# Shaping a minibinder against an archaeal AraC effector-binding domain

We start with a 67-residue minibinder that lays two helices against its target, an archaeal AraC effector-binding domain-containing protein.

Here is the target: MEEITIVNVPPQQVVGKQKTGNYSLIPELLMQLAEYIMENNIAFAGMPTFVCHETSPECVKEANEKGTALVEVAWPVSGTVTGSGDIQVYTLPGGKMVRTVHRGPYETCEPTYLALFSWIEAHKLKISGFIREIFPNDPREVKPEEIITEILVPVE

And here is the starting binder: QNARDRRRKERNKRILRWAFDTLKFGFRAFFRRYFGSDDDDDDDDFDEAMRKFDEEAEEFLDRFFGQ

Co-folded model of the target and the binder:
């Protein structure tokens, strides 16, 4: 049974990179972060996160078409870490978040998001930051209906 | 030390492959949600981007974990 719950998430140290362009940049940024982490013997602390700065589907589409999206990829790391050039070390904020789990192919996630936002509105909560998706299992290693997407929405 | 290093390498390889798989499947879903279905030209660009990503991912894994 999928439950929508409120959790307190600790802040998370990441290495990240931003670039203006279209969303086809995401693989490049991910690879550049992976290379930096491996070359510097940095310890992975989780799976990477895509941070979407465009605030609506219309904004996403327009920014991608014009090459004006602010594309950001961030990868959790542990230990003492320093950045270099365009690769920065920073903290993804923690705090109170509404949490739910989507089970199934990633392309079937819209009803889960609609239920999540309806729940947040019904409980008089206000979204206070960027939504995060966490991918606890490898989509290649499970049946499509068993793919897990954990969704965290910061609220106040 | 040597056994610890081998386990760390294997864990890193699994994490990286996992991340690449997640991006590949997630990026396809993202692209279809916002840009897909009605424009064949966009599908060609996406397919080429994913082909390039697959090549780069395999080269990356070979560089750090191959012989």
């Amino acid at each position: 049974m999928e439950e929508i719950t409120i959790v307190n998430v600790p802040p998370q140290q990441v290495v990240g990179k931003q670039k203006t362009g279209n969303y086809s940049l995401i693989p490049e940024l991910l690879m550049q972060l992976a290379e930096y982490i491996m070359e510097n013997n940095i310890a992975f602390a989780g799976m990477p996160t895509f941070v979407c700065h465009e605030t609506s589907p219309e904004c996403v589409k327009e920014a991608n078409e014009k090459g004006t999206a602010l594309v950001e990829v961030a990868w959790p790391v542990s230990g003492t870490v320093t950045g270099s050039g365009d690769i920065q070390v920073y903290t993804l904020p923690g705090g109170k978040m509404v949490r739910t789990v989507h089970r199934g192919p990633y392309e079937t996630c819209e009803p889960t998001y609609l239920a999540l936002f309806s729940w947040i509105e019904a409980h008089k909560l206000k979204i206070s930051g960027f939504i995060r998706e966490i991918f606890p299992n490898d989509p290649r290693e499970v049946k499509p209906e068993e793919i897990i997407t954990e969704i965290l929405v910061p609220v106040e | 030390q040597n056994a610890r290093d081998r386990r760390r390498k294997e864990r890193n390889k699994r994490i990286l492959r996992w991340a690449f798989d997640t991006l590949k499947f997630g990026f396809r879903a993202f692209f279809r949600r916002y840009f897909g279905s009605d424009d064949d030209d966009d599908d060609d660009d996406f397919d080429e981007a994913m082909r390039k990503f697959d090549e780069e991912a395999e080269e990356f894994l070979d560089r750090f974990f191959g012989q």

Helix 1 makes most of the contacts, running from the target's Met38 and Phe44, past Trp75 and Phe135, to Tyr23 and Val60. Helix 2 rests phenylalanines along the target helix bearing Met31 and Met38.

Structures and outcomes alike are computed, so each verdict comes from a scored prediction rather than an experiment. We compare each mutant with the working design, the best binder so far, and every replacement is in the binder.

## 1. N12D

Asn12, in helix 1, touches the target's Met38 and Phe44, and N12D turns its amide into an acid. Predicted binding is essentially unchanged, so Asn12 stays. The aspartate keeps Phe44 but loses Met38, which suggests that this particular contact with Met38 matters little.

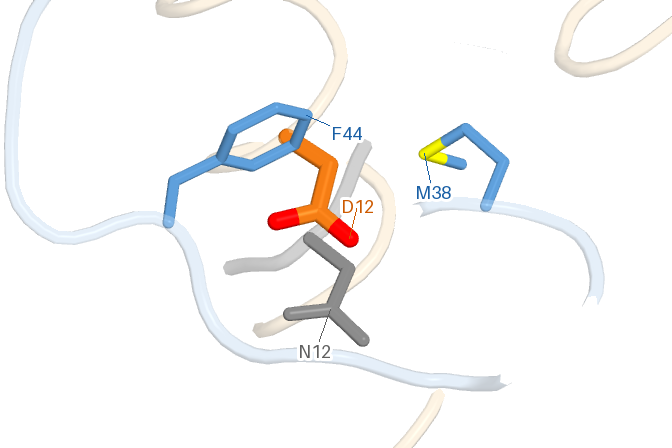
N12D beside the target's Met38 and Phe44, with the old side chain gray, the new one orange and target residues blue. In every panel, a dashed line is a polar contact in that particular model; the text goes by what most predictions agree on, which may be fewer bonds.

## 2. R63L

Over in helix 2, Arg63 forms salt bridges with the target's Glu35 and Glu39. R63L substitutes an uncharged leucine. Predicted affinity holds about level, and we keep the arginine. Leucine finds no steady partner and some helix 1 contacts shift, so these salt bridges appear dispensable.

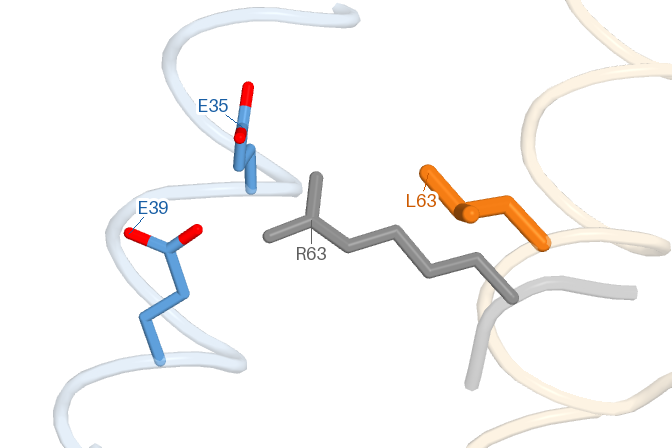
R63L with the target's Glu35 and Glu39.

## 3. F20W

Phe20, midway along helix 1, lies against the target's Leu30 and Met31. F20W enlarges its ring. This mutant is a poorer predicted binder and is set aside. Tryptophan retains Met31 but loses Leu30, and the binder's Phe27 loses the target's Tyr23. The larger ring probably fits this hydrophobic patch less well.

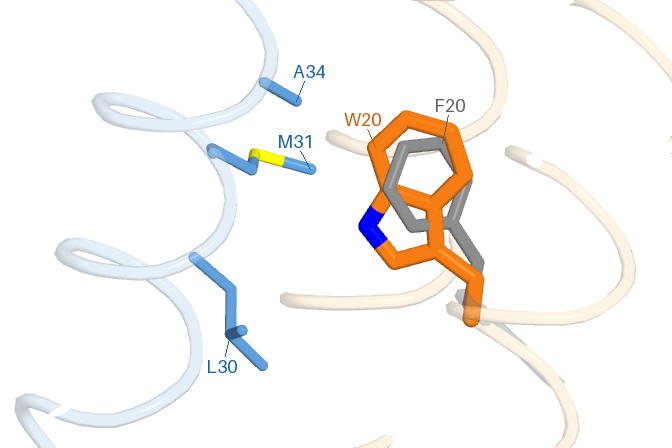
F20W among the target's Leu30, Met31 and Ala34.

## 4. R63P and F64K

R63P and F64K alter neighbors in helix 2, where Arg63 pairs with the target's Glu35 and Glu39, and Phe64 leans on its Met38 and Glu39. Predicted affinity falls sharply, and neither replacement is kept.

The mutant cannot be placed reliably on the target, so we can only reason from chemistry. Leucine was tolerated at position 63, making lost charge alone an unlikely cause. Proline may disrupt the helix, lysine may cover the target's Met38 poorly, or both.

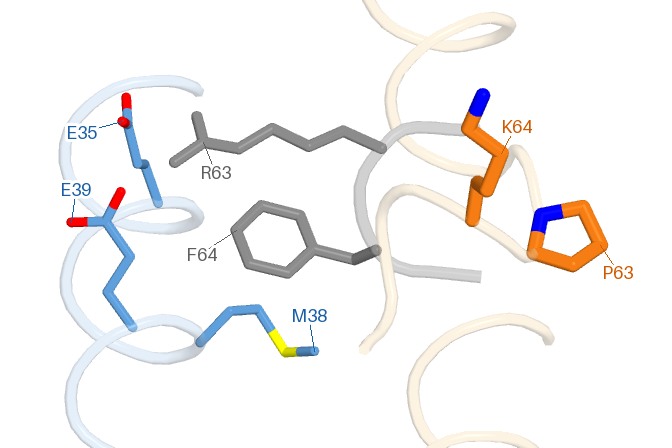
R63P and F64K laid onto the earlier design's pose, near the target's Glu35, Met38 and Glu39.

## 5. A57V

Ala57, in helix 2, only grazes the target's Met31, and A57V adds two methyl groups. Predicted binding is improved, and this becomes the working design.

Valine still only brushes Met31, so its own contacts don't explain the gain. Elsewhere, the binder's Leu23 reaches the target's Thr49, and its Phe25 reaches the target's Pro105 and Phe135, while some contacts lapse, including a hydrogen bond from the binder's Trp18 to the target's Phe135 backbone. Perhaps the added bulk adjusts how the helices sit.

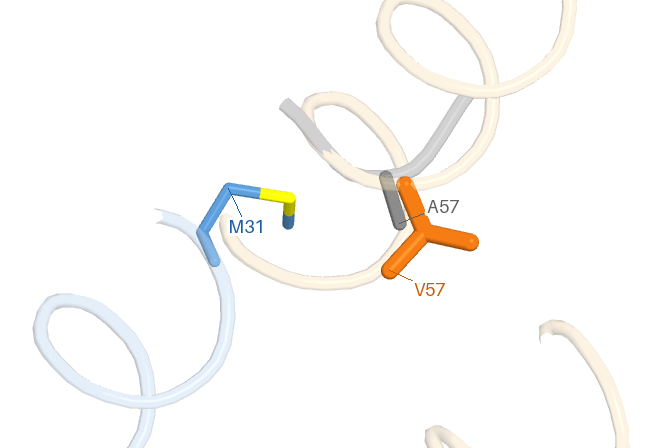
A57V next to the target's Met31.

## 6. I15Y

Ile15, in helix 1, rests on the target's Phe44. I15Y brings in an aromatic ring tipped with a hydroxyl. Predicted affinity rises, and Tyr15 joins Val57 in the working design.

Tyrosine keeps Phe44, adds the target's Met47, and forms hydrogen bonds with its Trp75 and the backbone of its Gly46. The likely advantage is that one side chain serves both the nonpolar surface of this loop and the polar groups nearby.

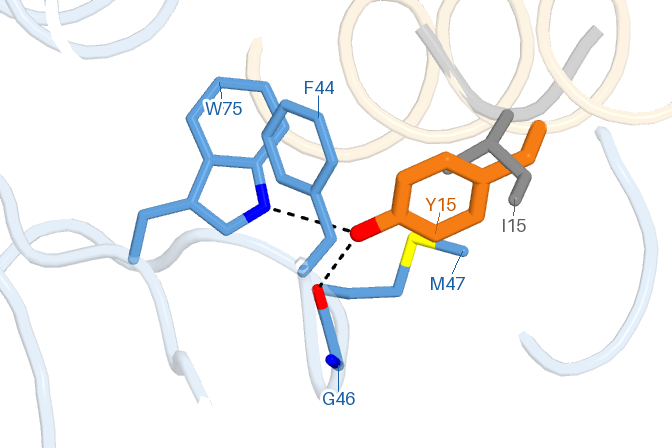
I15Y with the target's Phe44, Gly46, Met47 and Trp75.

## 7. D21E

Asp21, in helix 1, makes a salt bridge with the target's Arg140 but also touches its like-charged Asp138. D21E lengthens the acid by one carbon. The mutant is about equal by the score, so Asp21 remains. Glutamate keeps the bridge and clears Asp138, which suggests that the repulsion was costing little.

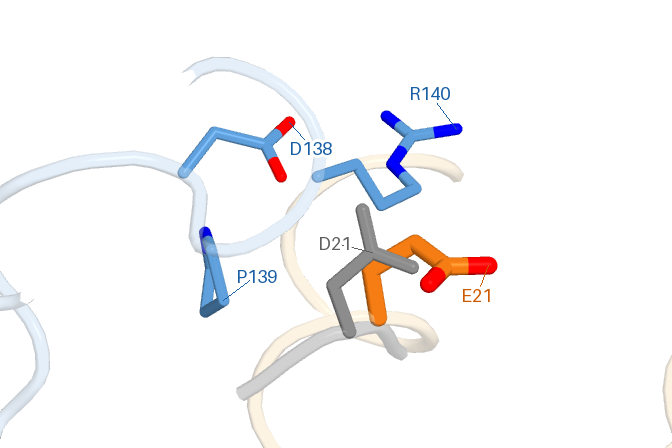
D21E beside the target's Asp138, Pro139 and Arg140.

## 8. R17E

In the working design, Arg17 of helix 1 sits against the target's Arg140, positive beside positive. R17E reverses the binder's charge there. Predicted affinity hardly moves, and the replacement is dropped. Glutamate makes no lasting target contact, so the salt bridge we might have expected does not appear.

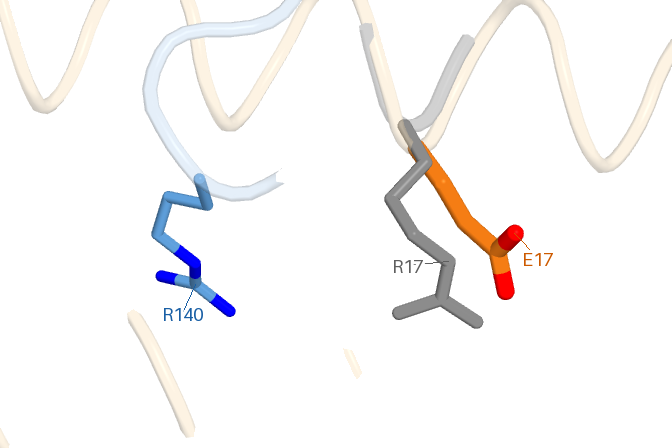
R17E and the target's Arg140.

## 9. T22W and R63N

Thr22, in helix 1, touches the target's Met47 and Phe135, while Arg63 in helix 2 pairs with the target's Glu39. This mutant combines T22W with R63N. Predicted binding is greatly reduced, and the working design stands.

There is no trustworthy pose from which to read contacts. Because position 63 has already lost its charge without penalty, we may suspect that tryptophan overfills the threonine's space. But asparagine is a weaker helix former than leucine, and neither replacement is tested alone.

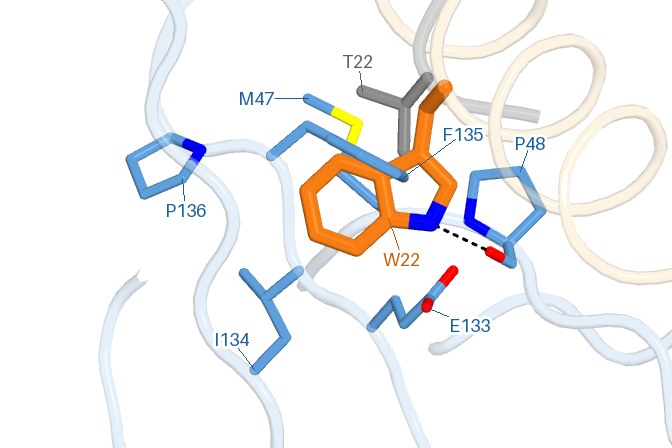
T22W among the target's Met47, Pro48, Glu133, Ile134, Phe135 and Pro136.

## 10. F53Y

Phe53, in helix 2, covers the target's Pro27, Leu30 and Met31, and F53Y gives it a hydroxyl. The result is a comparable predicted binder, so phenylalanine stays. Tyrosine holds Pro27 and Leu30, loses Met31 and gains no hydrogen bond to the target. The shared ring presumably does the useful work.

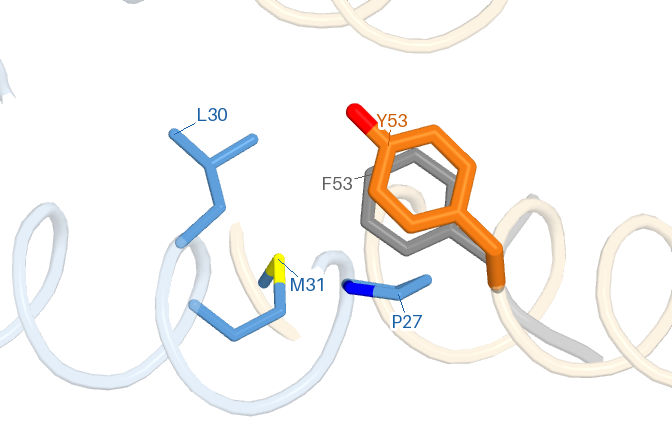
F53Y against the target's Pro27, Leu30 and Met31.

## 11. F25M

Phe25, in helix 1, meets the target's loop residues Tyr106, Phe135, Pro139 and Ile147. F25M trades the ring for a flexible chain. Predicted binding is much the same, and we retain Phe25. Methionine reaches all of these except Ile147, so another sizable hydrophobic group seems adequate.

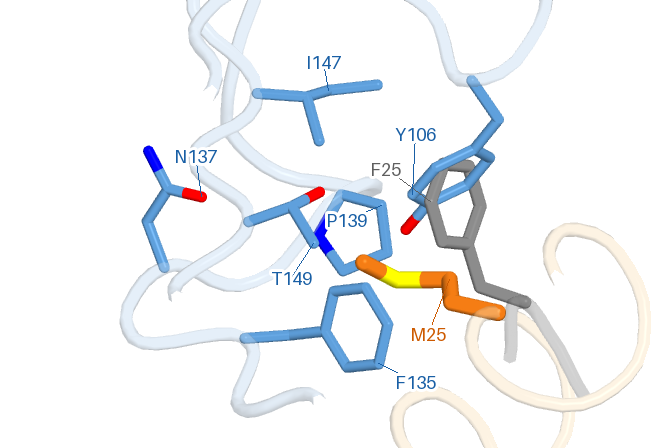
F25M with target residues including Tyr106, Phe135, Pro139 and Ile147.

## 12. A19F and D21N

In helix 1, Ala19 nestles against the target's Pro48 and Trp75, and Asp21 contacts the target's Asp138 and Arg140. A19F adds a ring, while D21N removes a charge. This mutant is far inferior by the score and is discarded.

Phe19 actually touches more of the target, adding Phe44, Met47 and Pro76. However, the binder's Tyr15 loses Met47 and its hydrogen bonds to Gly46 and Trp75. Asn21 still touches Arg140, without a salt bridge. The new ring plausibly displaces Tyr15, though we cannot separate the two replacements.

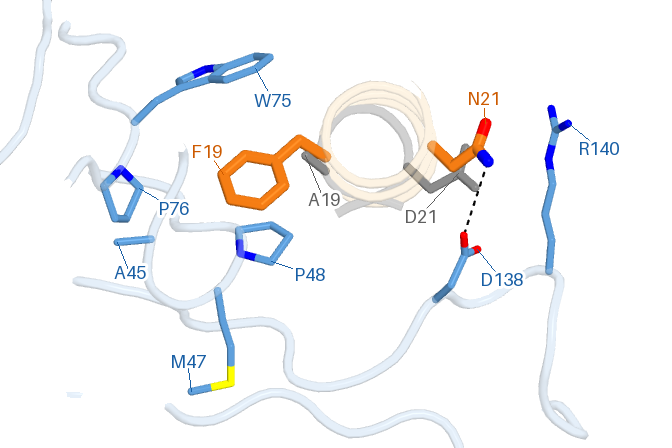
A19F and D21N with target residues including Met47, Pro48, Trp75, Asp138 and Arg140.

## 13. F64Y

Phe64, late in helix 2, lies on the target's Met38 and Glu39, and F64Y adds a hydroxyl. Predicted affinity is about the same, leaving Phe64 in place. Tyrosine preserves those contacts and forms a hydrogen bond with Glu39, which may merely replace bonds to water.

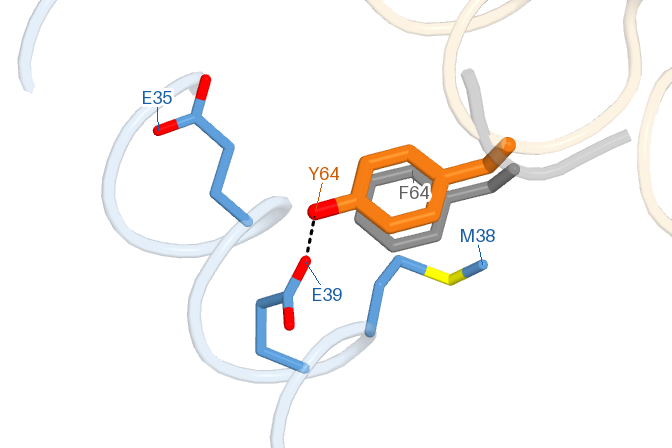
F64Y near the target's Glu35, Met38 and Glu39.

## 14. L23M and F31W

L23M and F31W both fall in helix 1. Leu23 touches the target's Ile26, Leu30, Pro48 and Thr49, whereas Phe31 has no consistent target partner. The pair makes a better predicted binder, and both enter the working design.

Met23 exchanges the target's Ile26 for Phe50, and Trp31 just skims the target's Tyr23 and Asn64. The binder's Glu56 also gains the target's Met31, while its Thr22 loses the target's Met47. Flexible methionine may fit this hydrophobic surface better, but either replacement, or both, could be responsible.

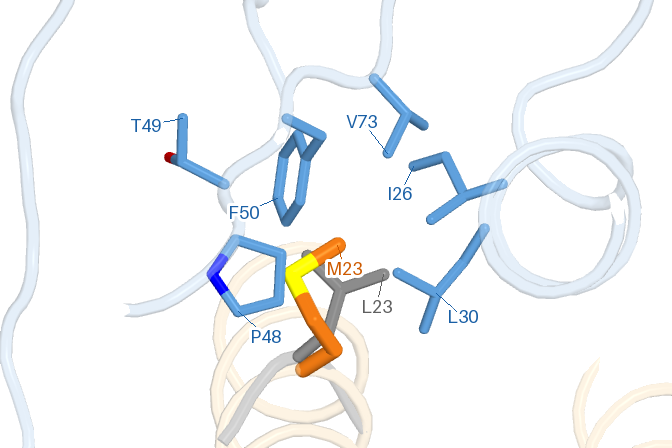
L23M among the target's Ile26, Leu30, Pro48, Thr49, Phe50 and Val73.

## 15. D41E

Asp41, in the acidic stretch of helix 2, has no stable contact with the target. D41E lengthens it and keeps the charge. Predicted binding is effectively unchanged, and Asp41 stays. Glutamate finds no partner either, probably because this position lies away from the interface.

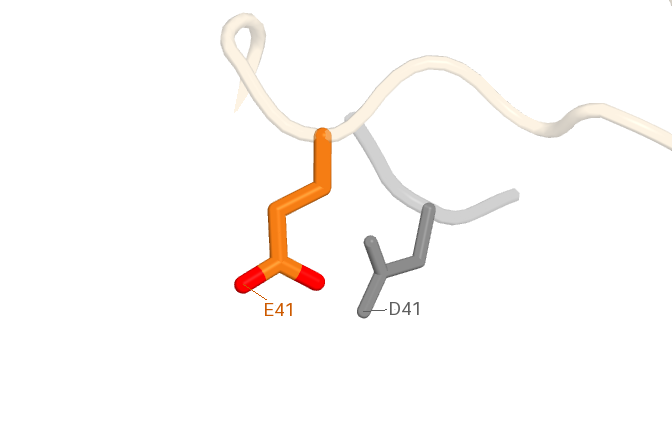
D41E, with the old binder laid onto the new pose and no target residue close enough to draw.

## 16. R32E

Arg32, in helix 1, touches the target's Glu107, and R32E swaps positive for negative. By the score the two designs are roughly level, so we keep arginine. Glutamate now sits near the like-charged Glu107, yet any repulsion seems weak, perhaps because water screens it.

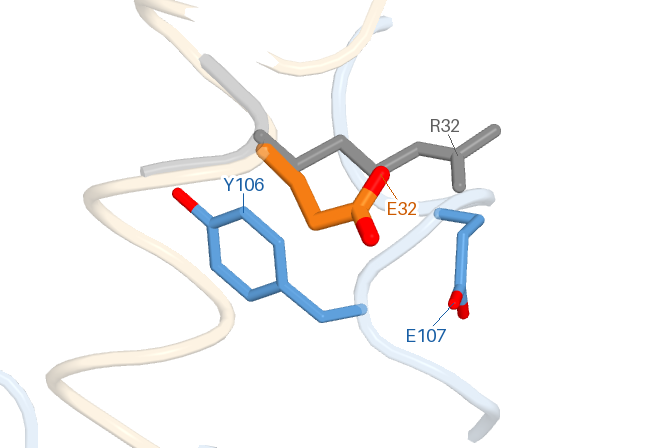
R32E beside the target's Tyr106 and Glu107.

## 17. D21E and F35L

D21E returns, this time with F35L. In helix 1, Asp21 contacts the target's Asp138 and Arg140, and Phe35 lies against the target's Tyr23, Val60, Lys61 and Asn64. Predicted affinity shows no real change, and neither replacement is adopted.

Leu35 keeps the same partners, so a ring may be unnecessary there. Glu21 touches Arg140 without a salt bridge, suggesting that this bridge is dispensable too.

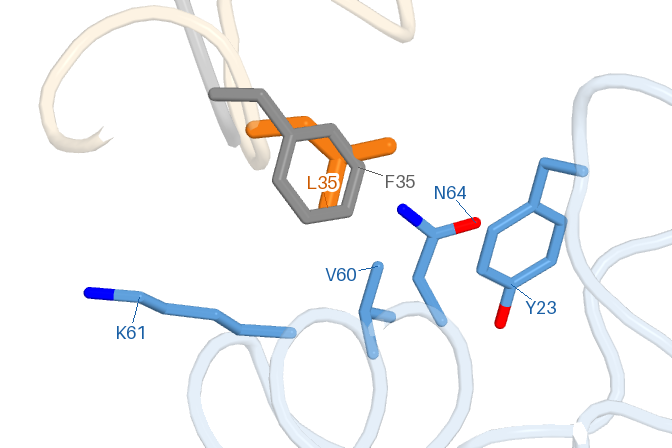
F35L against the target's Tyr23, Val60, Lys61 and Asn64.

## What this target wants

The best design overall is mutant 14, which carries I15Y, L23M, F31W and A57V. Its interface is confidently modelled, and its predicted affinity is far higher than the starting design's.

Here is its sequence: QNARDRRRKERNKRYLRWAFDTMKFGFRAFWRRYFGSDDDDDDDDFDEAMRKFDEEVEEFLDRFFGQ

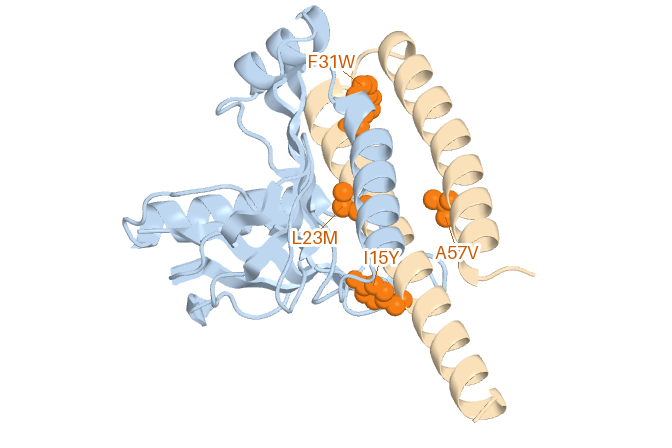
The whole final complex, with the target pale blue, the binder pale orange and side chains that differ from the start as orange spheres.

The predictions favor a long hydrophobic face on the binder. In helix 1 it comprises Tyr15, Leu16, Trp18, Ala19, Phe20, Met23, Phe25, Phe27, Phe30, Tyr34 and Phe35, supported by Phe53, Phe60, Phe64 and Phe65 in helix 2. Several of these are never varied, so their roles rest on modelled contacts alone.

The clearest preferences are tyrosine at position 15, combining nonpolar contact with hydrogen bonds, and valine over alanine at 57. Methionine at 23 and tryptophan at 31 are favored as a pair, and position 20 prefers phenylalanine to tryptophan. There is latitude for methionine at 25, leucine at 35, and tyrosine at 53 or 64. Adjusting charge at 12, 17, 32 or 63, or lengthening the acid at 21, makes little predicted difference.

Finally, the predictions argue against bulky rings at 19 and 22, and against proline at 63 combined with lysine at 64, though each warning comes from a double mutant. They favor small side chains where helix 1 lies close to the target's Pro48 and Phe135, and an intact, hydrophobic end of helix 2 over the target's Met38.